# Reading a SepF minibinder, side chain by side chain

The starting design is a 94-residue minibinder that lays two of its strands alongside strands of the cell division protein SepF from *Pelotomaculum thermopropionicum*. Every structure and every effect on binding described here is a computational prediction, not a measurement.

Target sequence: MAFKLVDKVLSFMGFEEEVVEEEEKRARDEIVEEQPWQRKKEKDRGAVLSLHAQRQVRVVVVEPRAFDEVQGIADNLKNRRPVIVNLEQAEPDLAKRIVDFISGATYALNGSLQKVGSGIFLFVPNNMDIASDLKDPQKEKGIFTWMRS

Starting binder: GYKLVIIDVLLANMNLEPGVRYKATVRLFNADDDDRFLAENSAEFTAKDKVVTVPVLAKLDRPVRKLSIGLVIEYAGDDERPPIPVVGRRLILN

Here is the predicted structure of the unmutated complex.
Amino acid sequence: MAFKLVDKVLSFMGFEEEVVEEEEKRARDEIVEEQPWQRKKEKDRGAVLSLHAQRQVRVVVVEPRAFDEVQGIADNLKNRRPVIVNLEQAEPDLAKRIVDFISGATYALNGSLQKVGSGIFLFVPNNMDIASDLKDPQKEKGIFTWMRS
Amino acid sequence: GYKLVIIDVLLANMNLEPGVRYKATVRLFNADDDDRFLAENSAEFTAKDKVVTVPVLAKLDRPVRKLSIGLVIEYAGDDERPPIPVVGRRLILN
Repeated sequence: MAFKLVDKVLSFMGFEEEVVEEEEKRARDEIVEEQPWQRKKEKDRGAVLSLHAQRQVRVVVVEPRAFDEVQGIADNLKNRRPVIVNLEQAEPDLAKRIVDFISGATYALNGSLQKVGSGIFLFVPNNMDIASDLKDPQKEKGIFTWMRS
Repeated sequence: GYKLVIIDVLLANMNLEPGVRYKATVRLFNADDDDRFLAENSAEFTAKDKVVTVPVLAKLDRPVRKLSIGLVIEYAGDDERPPIPVVGRRLILN
């Protein structure tokens, strides 16, 4: 039981749920302004929902230095863990071999992959998708755009 | 409603420098609503850590079917070097 970890997180965050805010759809993520003067509706009917509905996602981040590390990367995909492979510091020939191997393994596992930066690749298992509906197709070169949001 | 998403970052075979402090930042976005920002949290770690756990509590005004998750790893605040460019992309959960 990992109750201690969850309890620690909930205590730190102040888990009490008091107010349900009604929010209409906002426009953009970084320029969105709420319009609180429309408050009213549901403002006073706090619904206390259980915080026990948790989702745990294990993301593996790796910077491979040798080709023989691809087996461990593939093993993570077999265990349904997404893997971010950073090859920015790898020799170009090594990087190509690694990408080709993991791409093949990912295909065989019915997973998906996407280049998410210069030399940075995301591989996901078959129980996940990579969002392909980014509203800006040119974001592939702006790898930190969502950080500034 | 509230949703707790716990991100475990497994630092497998990363070339982290001993004695350097790092920070993992997780941001959640609503992929069903034009990637609207929902919540973020951070956790510090060092090369001694094998796992960094970043719990993120998001207040949801309505059900969200697709969550987009961004992950950034950078030097923790007091290092003059630029952030490590570990790039997270949107992962759709559910």

The binder's first strand makes backbone hydrogen bonds along SepF from Arg55 to Val61, and binder Asp8 adds a salt bridge to SepF Arg58. The loop that follows reaches SepF Arg65 and Glu69. The binder's sixth strand pairs with SepF Asp129 and Ala131 while covering a hydrophobic patch around SepF Leu122.

Each variant is made from the current lead, at first the starting design. Residues belong to the binder unless marked as SepF's.

## 1. Positions 13, 73, 84 and 87

This variant puts arginine in place of Asn13, valine in place of Ile73, tyrosine in place of Ile84 and phenylalanine in place of Val87. I'd call the set a predicted loser for binding.

In the lead, Asn13 hydrogen-bonds to SepF Glu69 and Ile73 rests against SepF Val61, while the other two make little contact. The variant cannot be placed reliably on the target, so the cause stays open.

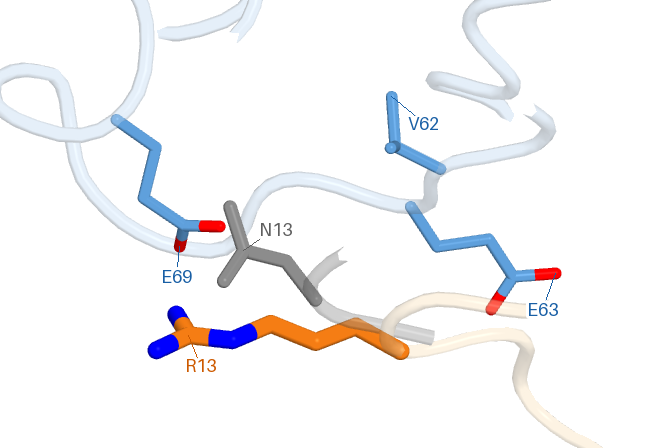
Arginine in place of Asn13 near SepF Val62, Glu63 and Glu69, with the old side chain gray, the new one orange and target residues blue. Only one of the repeated predictions is pictured each time, with dashes for its possible hydrogen bonds; the description keeps to bonds found in a majority of the models.

## 2. Positions 29 and 61

With tyrosine in place of Phe29 and glutamate in place of Asp61, the prediction is that the binder will probably hold SepF less tightly.

Phe29 lies against SepF Trp146, whereas Asp61 has no steady partner. An added hydroxyl may suit that aromatic contact poorly, but there is no dependable structure to check this against.

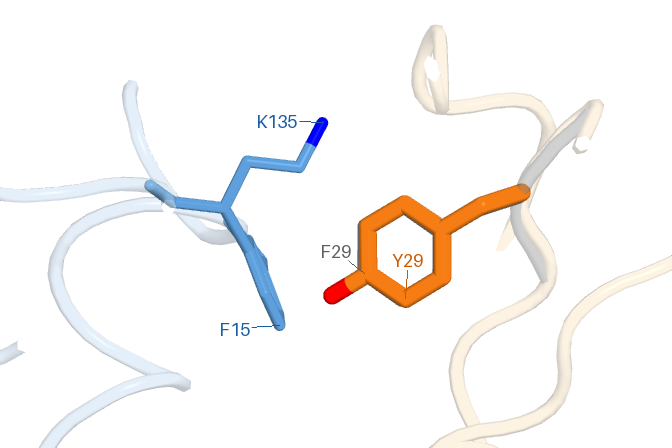
Tyrosine in place of Phe29, with SepF Phe15 and Lys135 and the old binder overlaid on the new pose.

## 3. Positions 33 and 92

Per the model, glutamate in place of Asp33 together with lysine in place of Ile92 impairs recognition of SepF.

Asp33 makes no lasting contact, but Ile92 pairs its backbone with SepF Asp129 and leans on SepF Ala131. Losing a hydrophobic side chain there is a plausible cause, though the new complex is too uncertain to confirm it.

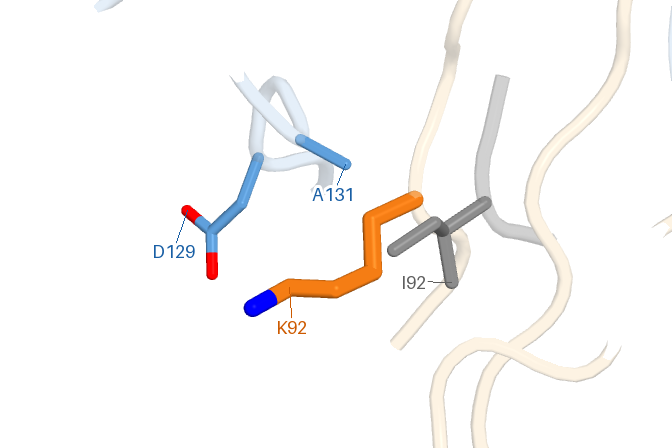
Lysine in place of Ile92, beside SepF Asp129 and Ala131.

## 4. Position 36

With lysine in place of Arg36, predicted affinity stands about level with that of the current lead, which is kept.

Neither side chain steadily touches SepF, and the charge is conserved. The binder shifts, gaining contacts through Tyr2 while losing others, including the backbone bond from Arg90 to SepF Ala131.

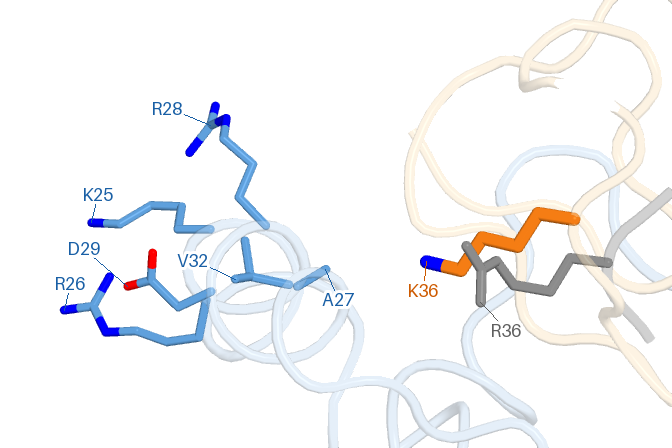
Lysine in place of Arg36, with SepF Lys25 through Asp29 and Val32.

## 5. Position 15

Next comes arginine in place of Asn15. I'd call it a big predicted winner for binding, and it becomes the current lead.

Asn15 hydrogen-bonds to SepF Arg65. The longer arginine forms a salt bridge with SepF Glu63 and also reaches SepF Gln89, while Ala12 gains a backbone bond to SepF Glu63. These additions seem to outweigh the cost of a positive charge near SepF Arg65.

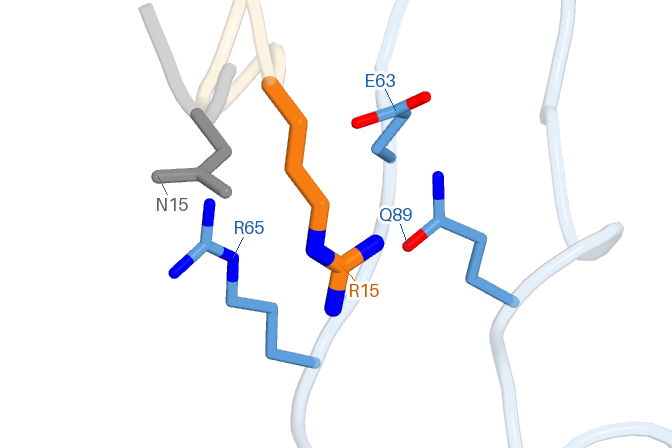
Arginine in place of Asn15, among SepF Glu63, Arg65 and Gln89.

## 6. Positions 6, 27, 70 and 92

This variant has aspartate in place of Ile6, isoleucine in place of Arg27, methionine in place of Gly70 and phenylalanine in place of Ile92. Following these substitutions, the binder is expected to bind less tightly.

Asp6 keeps the strand pairing and hydrogen-bonds to SepF Gln54, but gives up isoleucine's packing against SepF Gln54 and Gln56. Position 27 leaves SepF Trp146. Either loss could matter, and new contacts from Met70 apparently do not compensate.

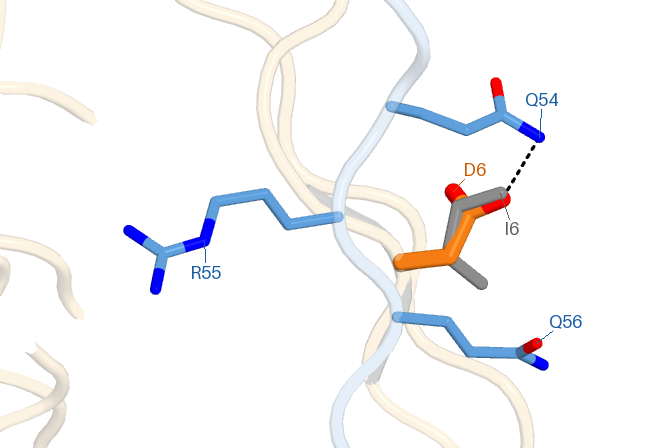
Aspartate in place of Ile6, with SepF Gln54, Arg55 and Gln56 and the old binder overlaid on the new pose.

## 7. Position 86

According to the model, lysine in place of Val86 weakens recognition of the target.

Val86 only grazes SepF Val61 and Ile120. Lysine meets SepF Val9 instead, and the shifted binder loses contacts elsewhere, including that of Met14 with SepF Val62. Valine favors strands, so its role may be to support the sixth strand's shape.

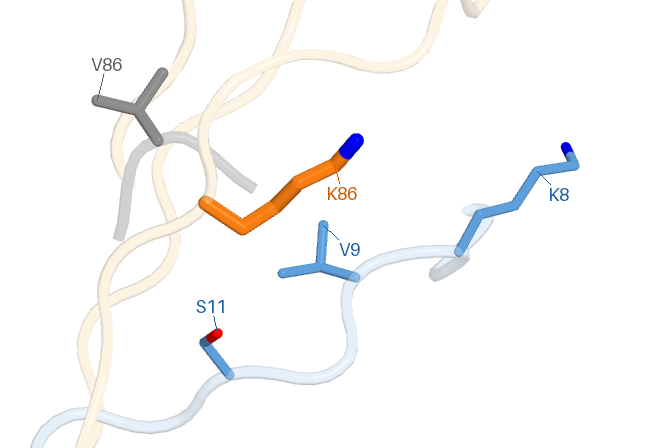
Lysine in place of Val86, with SepF Lys8, Val9 and Ser11 and the old binder overlaid on the new pose.

## 8. Position 6

With leucine in place of Ile6, computed affinity probably falls below that of the current lead.

Leucine keeps the backbone bonds to SepF Arg55 and Val57, but nearby Leu4 loses its own to SepF Ala53 and Arg55. Isoleucine branches close to the backbone, which may help keep this stretch extended.

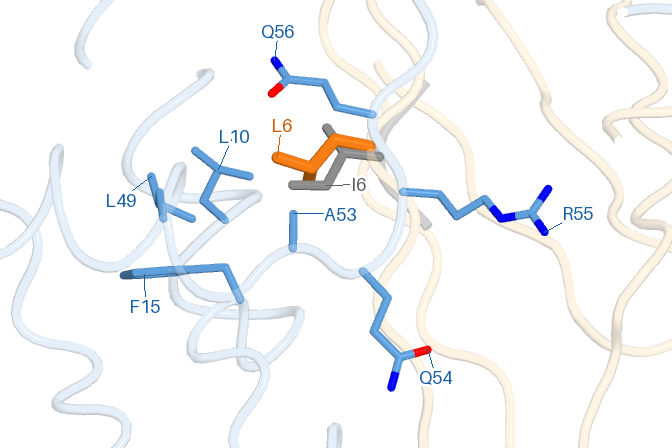
Leucine in place of Ile6, with target residues including SepF Ala53 through Gln56.

## 9. Positions 7 and 92

Here we have valine in place of Ile7 and leucine in place of Ile92. I'd call the pair a narrow predicted winner, and both join Arg15 in the current lead.

The smaller Val7 only brushes SepF Val57, which Ile69 now touches. Leu92 keeps isoleucine's contacts with SepF Asp129 and Ala131. Subtle repacking may explain the gain, but neither substitution can claim it alone.

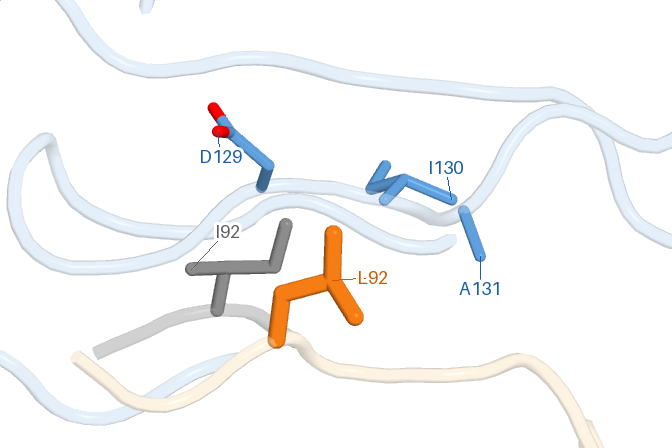
Leucine in place of Ile92, beside SepF Asp129, Ile130 and Ala131.

## 10. Positions 11 and 92

With isoleucine in place of Leu11 and lysine in place of Leu92, the binder is predicted to bind far less tightly.

Position 11 hardly meets SepF Val61 either way. Lys92 stays paired with SepF Asp129 but leaves SepF Ala131, and salt bridges to SepF Lys139 and Asp133 vanish elsewhere. Together with variant 3, this suggests that lysine suits position 92 poorly, though neither variant tests it alone.

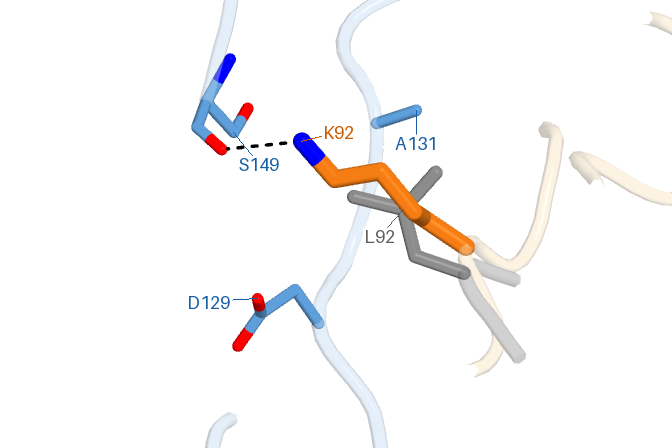
Lysine in place of Leu92, with SepF Asp129, Ala131 and Ser149 and the old binder overlaid on the new pose.

## 11. Positions 14 and 51

Per the model, serine in place of Met14 plus lysine in place of Val51 severely impairs recognition.

Met14 covers SepF Val61 and Val62, a job that small, polar serine is unlikely to manage. Val51 has no regular contact with the target. The variant yields no trustworthy arrangement, so this reasoning rests on the lead's contacts.

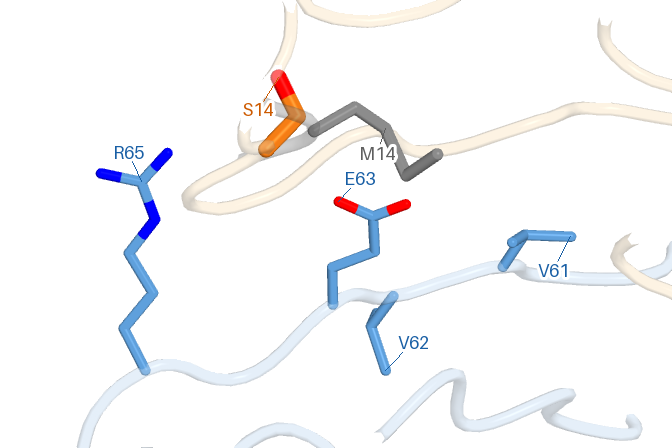
Serine in place of Met14, near SepF Val61, Val62, Glu63 and Arg65.

## 12. Positions 12, 13, 53 and 87

This variant puts methionine in place of Ala12, glutamate in place of Asn13, methionine in place of Thr53 and tryptophan in place of Val87. Predicted affinity stands far below that of the current lead.

Glutamate could repel SepF Glu69, the partner of Asn13. Bulky residues might also crowd the spots where Ala12 meets SepF Val62 and Val87 meets SepF Ile84. Without a reliable complex, these remain guesses.

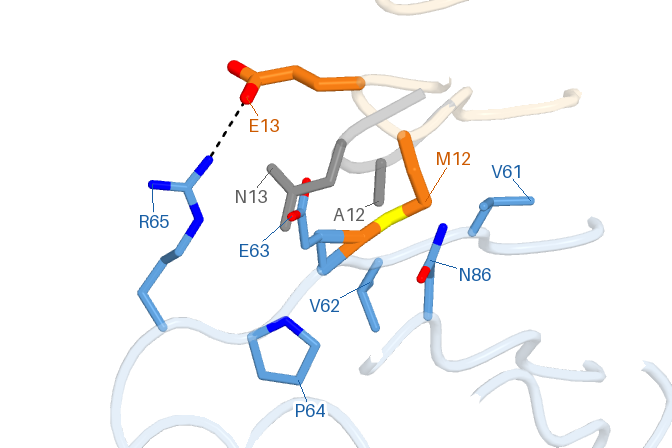
Methionine in place of Ala12 and glutamate in place of Asn13, with SepF Val61 through Arg65 and the old binder overlaid on the new pose.

## 13. Position 51

Now lysine in place of Val51 appears alone. I'd call it neutral for predicted binding, and the lead is unchanged.

Lys51 sits near the like charge of SepF Arg58, at no evident net cost. That points to Ser14, alone or in combination, as the likely trouble in variant 11.

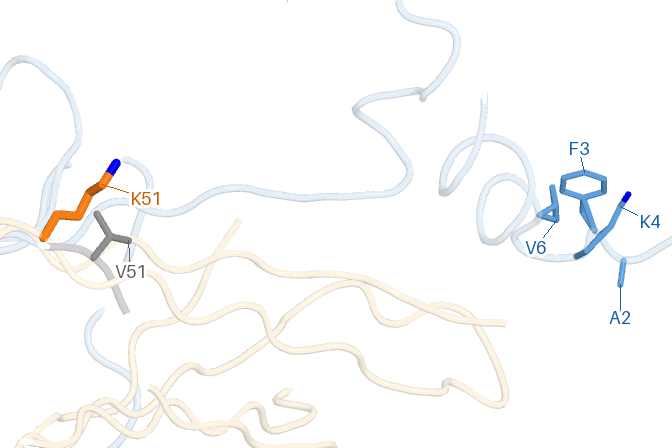
Lysine in place of Val51, with SepF Ala2, Phe3, Lys4 and Val6.

## 14. Positions 12 and 85

With lysine in place of Ala12 and phenylalanine in place of Pro85, the binder is expected to bind far more tightly. Both enter the current lead.

Pro85 touches SepF Glu88 and Ile120, whereas phenylalanine spreads across SepF Val61, Ile84, Asn86 and Ile120. Lys12 retains only the backbone bond to SepF Val61, and Met14 loses its packing. Covering a mostly hydrophobic patch with a ring is an appealing explanation, but the two substitutions are not separated.

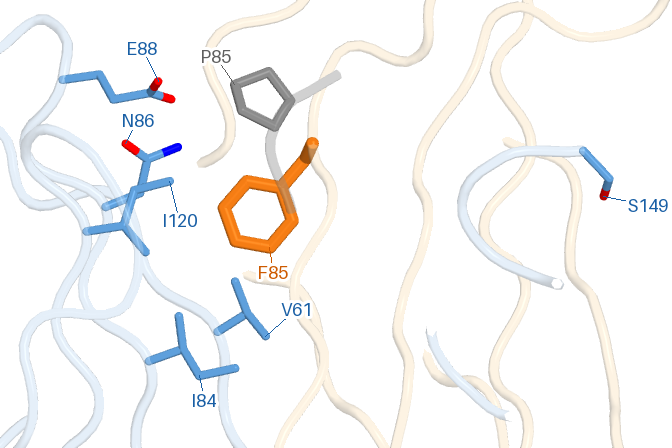
Phenylalanine in place of Pro85, with SepF Val61, Ile84, Asn86, Glu88 and Ile120.

## 15. Positions 10, 27, 88 and 94

This variant has aspartate in place of Leu10, lysine in place of Arg27, leucine in place of Gly88 and glutamine in place of Asn94. In the model, recognition of SepF suffers.

Asp10 gains a salt bridge to SepF Arg58. However, position 27 loses SepF Trp146, position 94 loses SepF Asn127, and Lys12 no longer pairs with SepF Val61. One new charge pair seems too little to offset these losses.

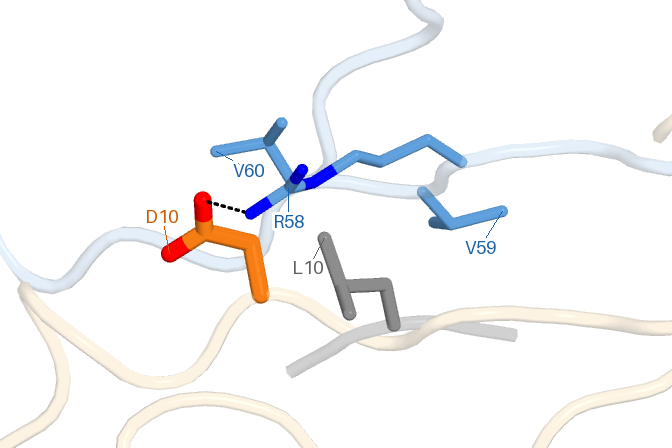
Aspartate in place of Leu10, with SepF Arg58, Val59 and Val60 and the old binder overlaid on the new pose.

## 16. Positions 3, 68, 89 and 92

This variant puts leucine in place of Lys3, glycine in place of Ser68, phenylalanine in place of Arg89 and isoleucine in place of Leu92. Computed affinity stands above that of the current lead, so all four are kept.

Phe89 gives up arginine's hydrogen bond to SepF Gln114 and settles on SepF Ile84 and Leu122, a natural surface for an aromatic ring. Leu3 lies against SepF Arg55, Ile92 touches SepF Asp129 through Ala131, and position 68 stays peripheral. The first strand also slides by two residues, so Ile6 now pairs with SepF Val57 and Val59. The credit belongs to the group.

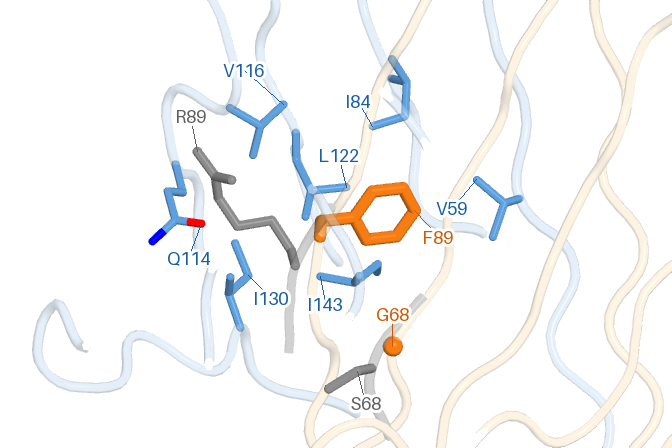
Phenylalanine in place of Arg89 and glycine in place of Ser68, with target residues including SepF Ile84, Gln114, Leu122 and Ile143.

## What SepF wants from a binder

Variant 16 is the best design overall, with predicted binding far better than the start's. It carries Leu3, Val7, Lys12, Arg15, Gly68, Phe85 and Phe89, and position 92 is back to isoleucine.

Final binder: GYLLVIVDVLLKNMRLEPGVRYKATVRLFNADDDDRFLAENSAEFTAKDKVVTVPVLAKLDRPVRKLGIGLVIEYAGDDERPPIFVVGFRLILN

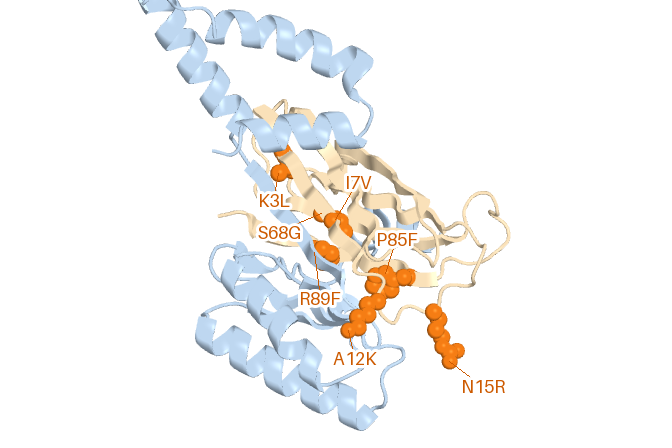
The final complex, with SepF pale blue, the binder pale orange and side chains that differ from the start as orange spheres.

The predictions favor backbone pairing on two fronts: binder positions 4 to 10 along SepF Arg55 to Val61, and positions 90 and 92 against SepF Ala131 and Asp129. On those strands, they favor isoleucine at 6, valine at 86 and isoleucine or leucine at 92. The best design also keeps Asp8 by SepF Arg58, sets phenylalanines 85 and 89 around SepF Ile84, and holds Arg27 and Phe29 against SepF Trp146.

In the loop, the predictions favor keeping Asn13 by SepF Glu69 and placing arginine at 15. That arginine is the only substitution to bring a gain on its own, although its salt bridge is absent from the final complex.

They disfavor lysine at 86 and probably leucine at 6. On evidence from combined substitutions, they also argue against lysine at 92, serine at 14, aspartate at 6 or 10, and either charge at 13. Broadly, predicted binding fares best when the hydrophobic positions on the two pairing strands stay hydrophobic.